# Reshaping a nanobody against an archaeal small heat shock protein

The target, a putative small heat shock protein from Archaea: MADVLRLSPAICAYPDDAYENLKIEVVLPGVEKKDISFKVVEDGFYIRATKEGVEYADSYAVCCPISPEKATATYSNGVLKVTVPYQQPFEKAVDVKID

The starting binder, a nanobody (VHH): QVQLVESGGGLVQAGGSLRLSCAASGSTDGIVVAGWYRQAPGKQRELVATIRSSGRTAYADSVKGRFTISRDNAKNTVYLQMNSLKPEDTAVYYCRHVKLLRGWLVYYWGQGTQVTVSS

Co-folded model of the target and the binder:
């Protein structure tokens, strides 16, 4: 197996000014867009990215439920920028039928 | 529950000033940010200013230097001082608070107060 340097990338995750969206920035110097895997779940996110001889990987838990299906992302100058809206209470609530 | 009541709106000539108030009542523990939004007829509601529990403020570019958001914690009241008003500031202004409650960000809105700026 070839030697690969495994690093945790620099990550900032913070709410926007109005607490409507989680803002995520991941610094991935020298990584091409096609080599980035970024996954979001309701309580966190996962990053894996590779370049010659290097694997960036980390996971991050978030304070408040987010909406993975509404996430958007851009990648420029070695920085991945992701925006994910927070869930509002009862957004996915279901009335339970009572028999 | 948090109840928000805005006041201070009205009719003012261009170049004038108004101060909006947003009085909060009920269970106000855990408010992480308060803000003002506005909605002009036929337009989408837009963020105007925010103030975090830390005191950090932020403003929309269109109001920077003219509007100041502030808070009086003893009165549970958030203010928007609006100076150098322009006709394009005409809108219904809404107060919003965000409360962190048991791991959720819960949004509370006021009823809105009309601001009309005549030229």

The site consists mostly of target loops and spans Pro15 to Glu20, Cys63 to Pro65, and Tyr86 to Pro89. Numbering runs sequentially along each chain and follows no antibody scheme. All structures and binding outcomes here are computed, not measured. Each mutant is built on and compared with the incumbent, the best design so far.

## T50K and R56L

Do T50K and R56L weaken the interaction?

Prediction: Yes, greatly. In the incumbent's CDR2, Thr50 rests against target Ala18 and Arg56 forms a salt bridge with target Asp17. The mutant cannot be placed reliably. Crowding by lysine or loss of the charge pair could be responsible.

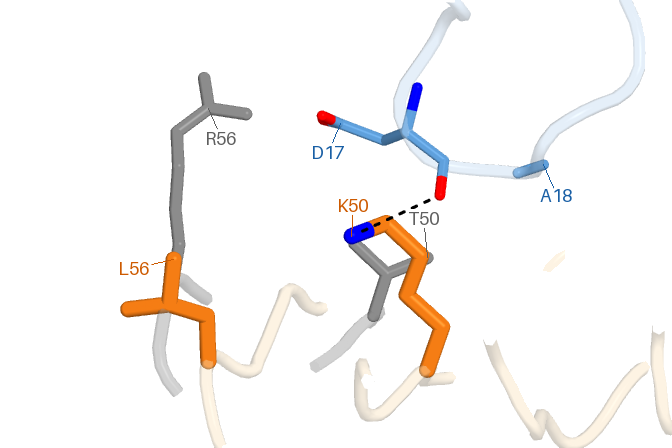
T50K and R56L beside target Asp17 and Ala18, with old side chains gray, new ones orange and target residues blue. In every panel, a dashed line is a polar contact in that particular model; the text follows the consensus of the predictions, so the two can differ.

## V33F and R52T

Would the V33F, R52T mutant bind more weakly than the incumbent, or more strongly?

Prediction: Far more weakly. Binder Val33 and Arg52 both touch target Tyr19, and Arg52 hydrogen-bonds to the backbone of target Pro15 and Asp16. No dependable pose emerges, but threonine is probably too short for those bonds, and phenylalanine may crowd the tyrosine.

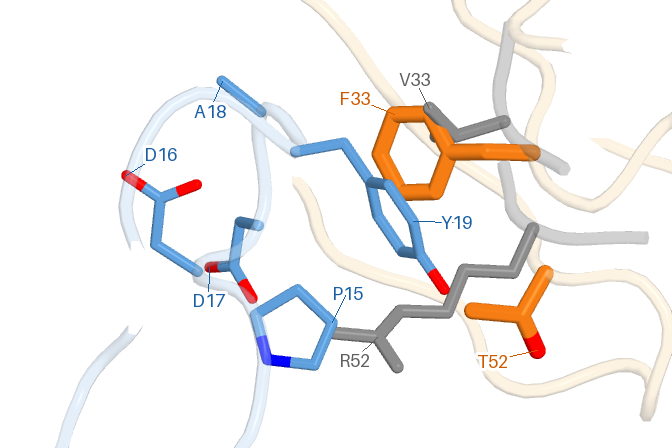
V33F and R52T with target Pro15 through Tyr19.

## R96S

Is the effect of R96S on affinity positive, negative, or null?

Prediction: Negative. Arg96 in CDR3 pairs with target Glu20 and hydrogen-bonds to the backbone of target Ala18. The mutant's placement is uncertain, but serine lacks both charge and reach, which likely explains the loss.

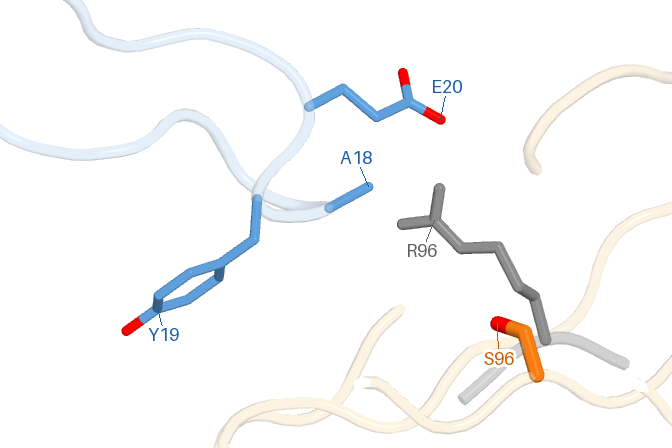
R96S with target Ala18, Tyr19 and Glu20.

## T28I

Does T28I make the binder stick better?

Prediction: No, binding stays roughly where it was. Neither threonine nor isoleucine at this CDR1 position keeps lasting contact with the target. Thr28 stays.

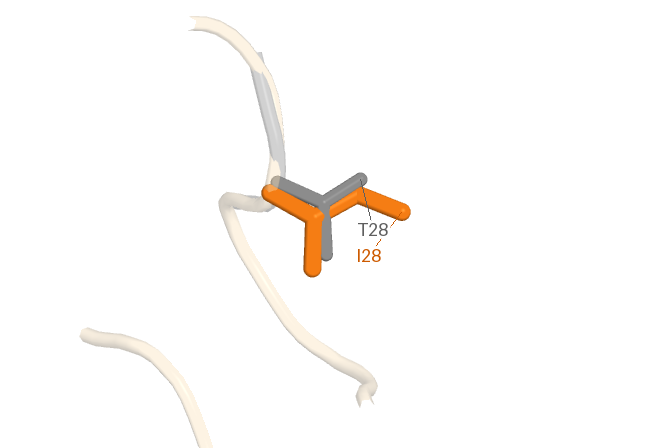
T28I, with no target residue near enough to show.

## G103R and Y107G

In what direction, if any, would G103R and Y107G move binding?

Prediction: It stays about level. In CDR3, Gly103 grazes target Cys63 to Pro65, as does arginine, which also brushes target Asp43. Binder Tyr107 hydrogen-bonds to the backbone of target Tyr19 and leans on target Gln88. Glycine instead bonds to Gln88 through its own backbone, perhaps compensating. Neither change is kept.

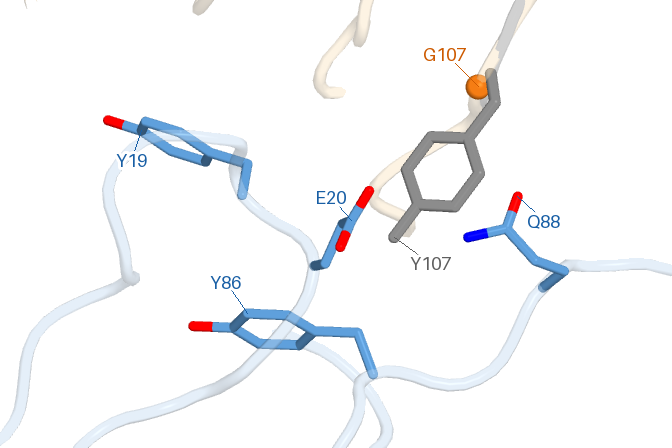
Y107G with target Tyr19, Glu20, Tyr86 and Gln88.

## T50V and R96M

Do T50V and R96M weaken the interaction?

Prediction: Yes, they weaken it. Valine removes the hydroxyl of binder Thr50, next to target Ala18, and methionine cannot reproduce Arg96's salt bridge to target Glu20. The new geometry is unresolved, though losing the arginine could suffice, as R96S suggests.

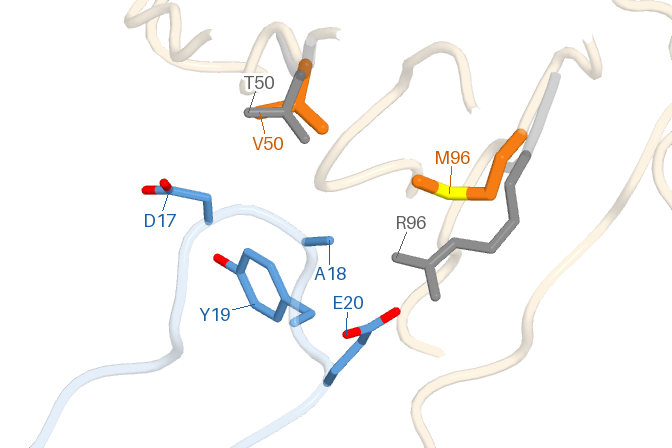
T50V and R96M with target Asp17 through Glu20.

## V98L and W104Q

Would the V98L, W104Q mutant bind more weakly or more strongly?

Prediction: Much more weakly. In CDR3, Val98 meets target Tyr19, while Trp104 lies across target Pro65 and Gln87 to Pro89. The mutant finds no convincing pose. Aromatic rings stack well on prolines, so losing tryptophan is a plausible cause, though leucine may contribute.

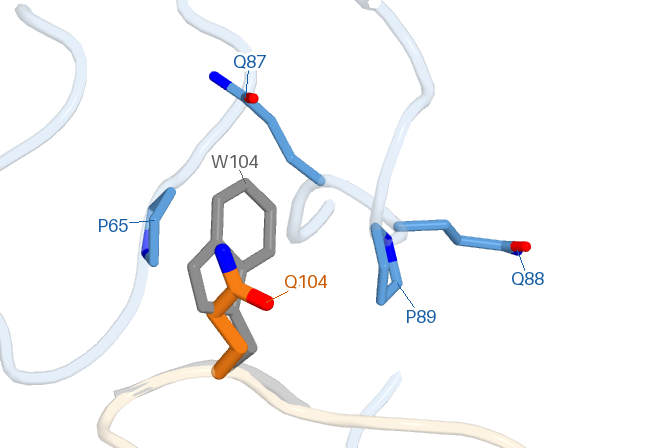
W104Q, laid onto the incumbent's pose, with target Pro65, Gln87, Gln88 and Pro89.

## L105G and Y107R

Is the effect of L105G with Y107R positive, negative, or null?

Prediction: Strongly negative. Binder Leu105 nestles among target Tyr19, Cys64 and Tyr86, and binder Tyr107 contacts target Tyr19 and Gln88. The mutant's contacts are unclear. Since losing Tyr107 is tolerated in another mutant, suspicion falls on the gap at 105 or the incoming arginine.

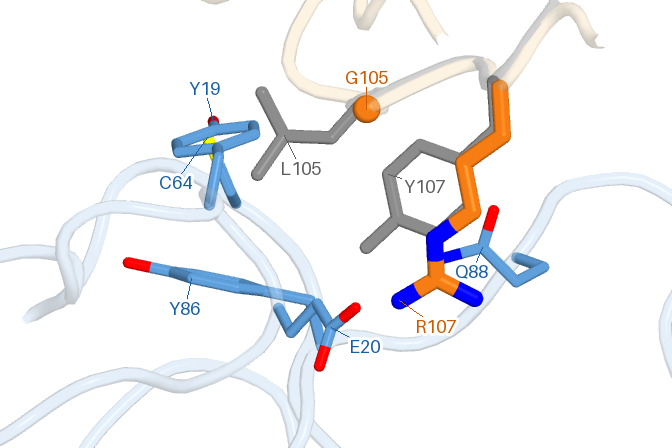
L105G and Y107R with target Tyr19, Glu20, Cys64, Tyr86 and Gln88.

## V106I

Does V106I improve the binder's grip?

Prediction: No, it is about the same. Either side chain at this CDR3 position sits against target Pro89, and the extra carbon apparently adds little. Val106 stays.

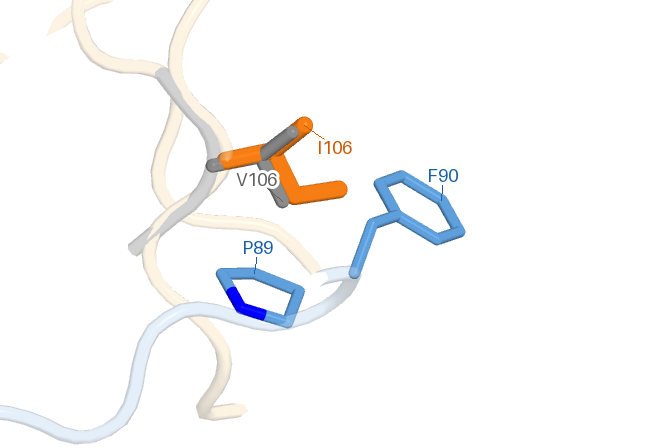
V106I with target Pro89 and Phe90.

## G103K and Y107G

Which way, if any, would G103K and Y107G move binding?

Prediction: It essentially stays put. Binder Lys103 makes firmer contact with target Pro65, and Gly107 again trades tyrosine's contacts for a backbone bond to target Gln88. Binder Tyr37 gains packing against target Glu20, but binder Arg56 and Arg96 lose their links to target Asp17 and Ala18, respectively. These shifts may cancel, and the starting design remains the incumbent.

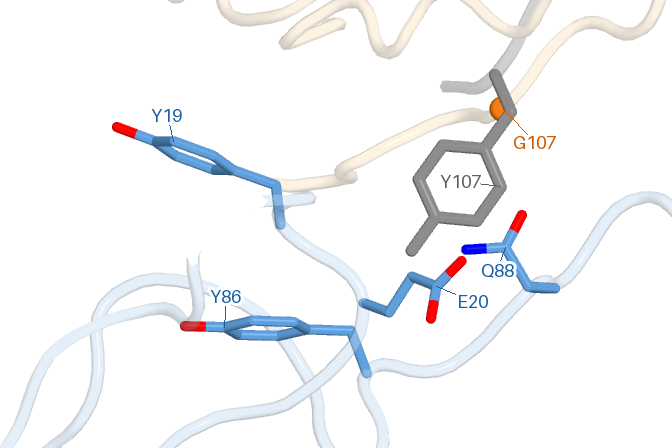
Y107G beside target Tyr19, Glu20, Tyr86 and Gln88.

## R96V and V98L

Do R96V and V98L weaken the interaction?

Prediction: Yes, severely. Valine cannot make binder Arg96's polar links to target Ala18 and Glu20, and Leu98 adds bulk where valine meets target Tyr19. No trustworthy pose results. Both mutants carrying V98L fare very poorly, hinting at tight space, but neither isolates it.

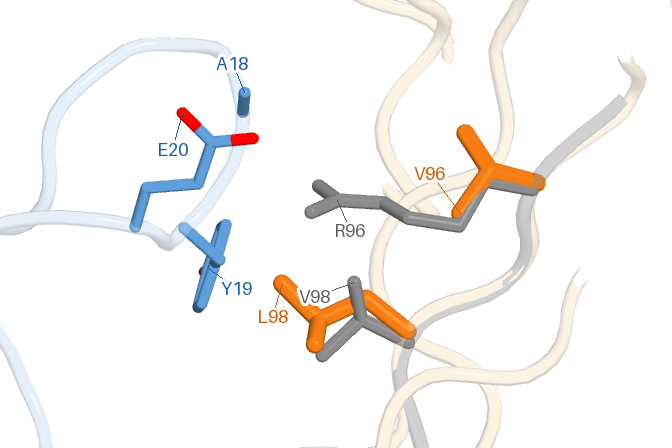
R96V and V98L, laid onto the incumbent's pose, with target Ala18, Tyr19 and Glu20.

## V33I and L105F

Would the V33I, L105F mutant bind more weakly or more strongly?

Prediction: More weakly, most likely. Binder Ile33 still touches target Tyr19, and Phe105 adds target Pro15 and Cys63 to leucine's contacts. Binder Arg52 replaces Arg56 in pairing with target Asp17, while binder Thr50 leaves target Ala18. The larger side chains may nudge the binder into a poorer fit.

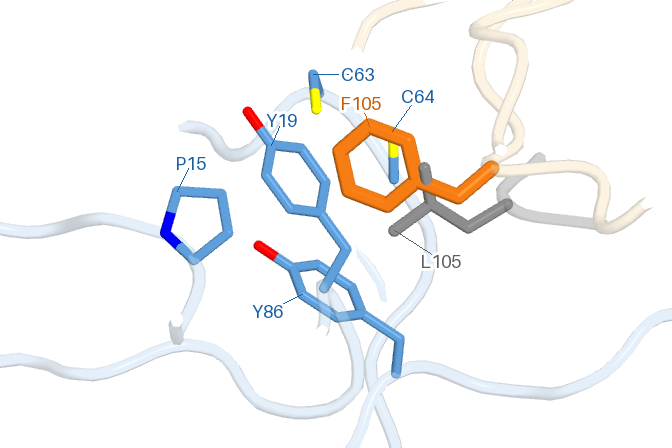
L105F with target Pro15, Tyr19, Cys63, Cys64 and Tyr86.

## A58N and Y107N

Is the effect of A58N with Y107N positive, negative, or null?

Prediction: Strongly positive, and both changes enter the new incumbent. In CDR2, Ala58 only rests against target Asp17, whereas Asn58 also hydrogen-bonds to it, an amide being a good donor for an acidic residue. Binder Asn107 gives up tyrosine's bond to target Tyr19, keeps the packing against target Gln88 and adds a backbone bond to it.

Binder Arg96 now bonds to the backbone of target Tyr19, and binder Tyr37 settles against target Glu20. The gain may reflect this wider polar network, but neither change can be credited alone.

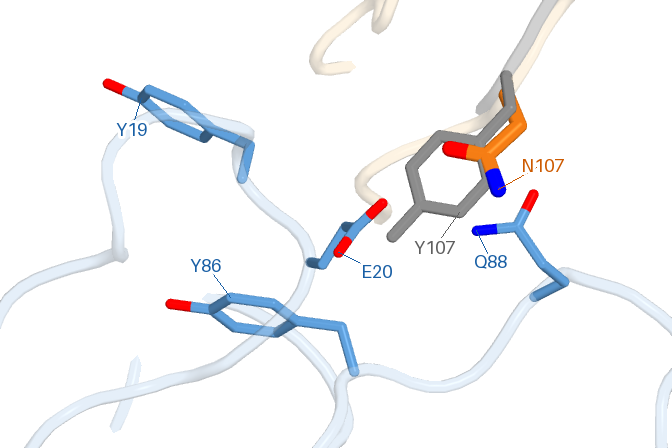
Y107N with target Tyr19, Glu20, Tyr86 and Gln88.

## T50V and N107Y

Do T50V and N107Y make the binder stick better?

Prediction: No, binding is much worse. Binder Val50 touches target Asp17 as well as Ala18, and Tyr107 swaps the backbone bond to target Gln88 for its former bond to target Tyr19. The recent gains at binder Tyr37 and Arg96 vanish, as does binder Leu47's contact with target Ala18. This suggests Asn107 matters, although T50V may share the blame.

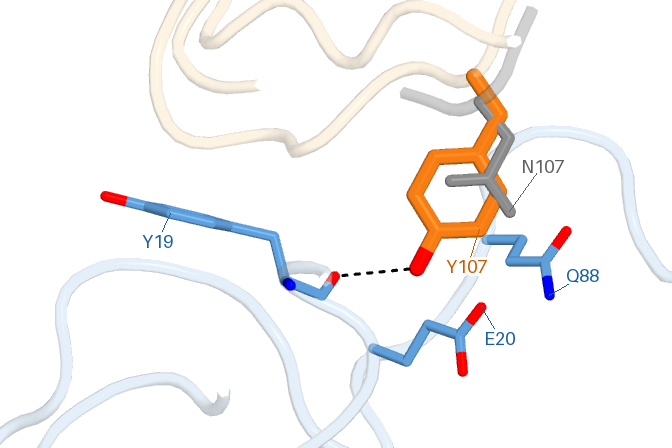
N107Y with target Tyr19, Glu20 and Gln88.

## L101D

In what direction, if any, would L101D move binding?

Prediction: Upward, and Asp101 joins the incumbent. Neither residue at this CDR3 position touches the target consistently, so contacts do not explain the gain. Aspartate might favor a useful loop shape.

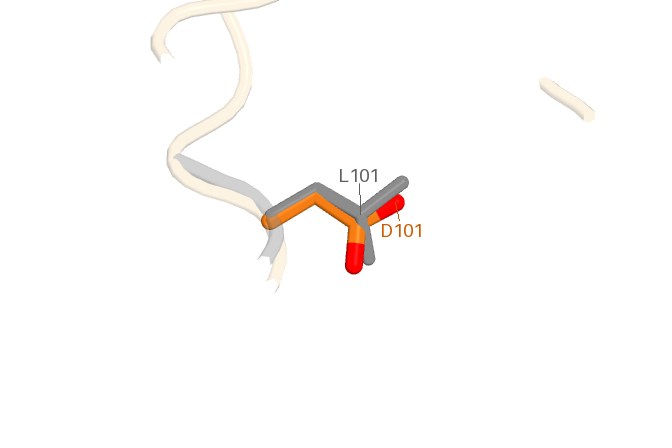
L101D, with no target residue near enough to show.

## G103Y

Does G103Y weaken the interaction?

Prediction: Yes, sharply. Like glycine, binder Tyr103 only skims target Cys63 to Pro65, yet framework Tyr37 and Leu47 lose their packing against target Glu20 and Ala18. The ring may shift the loop or the whole binder. Glycine is not always required, since arginine and lysine are tolerated alongside Y107G in the starting design.

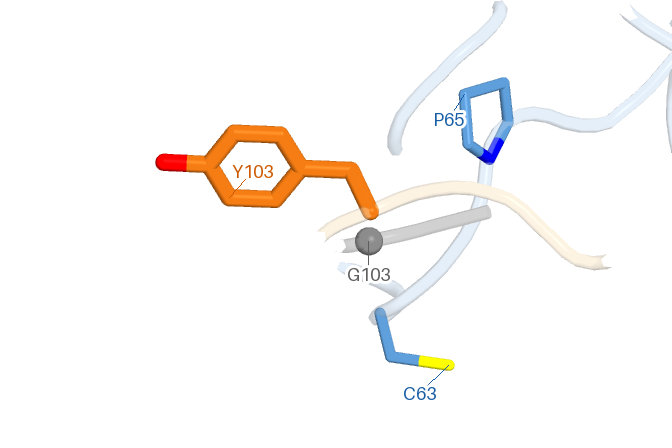
G103Y with target Cys63 and Pro65.

## The resulting design

The best design carries A58N, L101D and Y107N and is predicted to bind far better than the start.

Its sequence: QVQLVESGGGLVQAGGSLRLSCAASGSTDGIVVAGWYRQAPGKQRELVATIRSSGRTNYADSVKGRFTISRDNAKNTVYLQMNSLKPEDTAVYYCRHVKLDRGWLVNYWGQGTQVTVSS

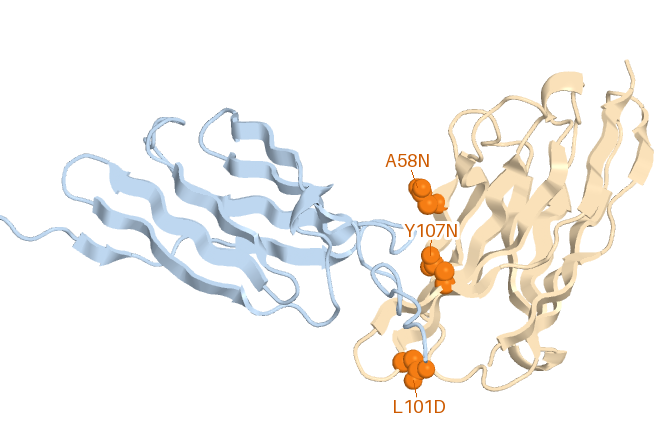
The final complex, with the target pale blue, the binder pale orange and the A58N, L101D and Y107N side chains as orange spheres.

## What this target wants

The predictions favor a snug fit around target Tyr19, supplied by binder Val32, Val33, Arg52, Val98 and Leu105. Nearby, they favor the broad ring of binder Trp104 against target Pro65 and Pro89, with valine or isoleucine at binder position 106.

The polar parts of the site appear to want hydrogen-bond partners. Binder Arg52 and Arg96 reach the target backbone, and binder Tyr37 meets target Glu20. The asparagines at binder positions 58 and 107, favored as a pair, engage target Asp17 and Gln88. Aspartate is preferred to leucine at binder position 101, despite making no lasting contact.

The predictions argue against replacing binder Arg96 or putting tyrosine at 103. On evidence from paired changes only, they also disfavor enlarging Val33 or Val98, resizing Leu105, and replacing Thr50, Arg52 or Trp104.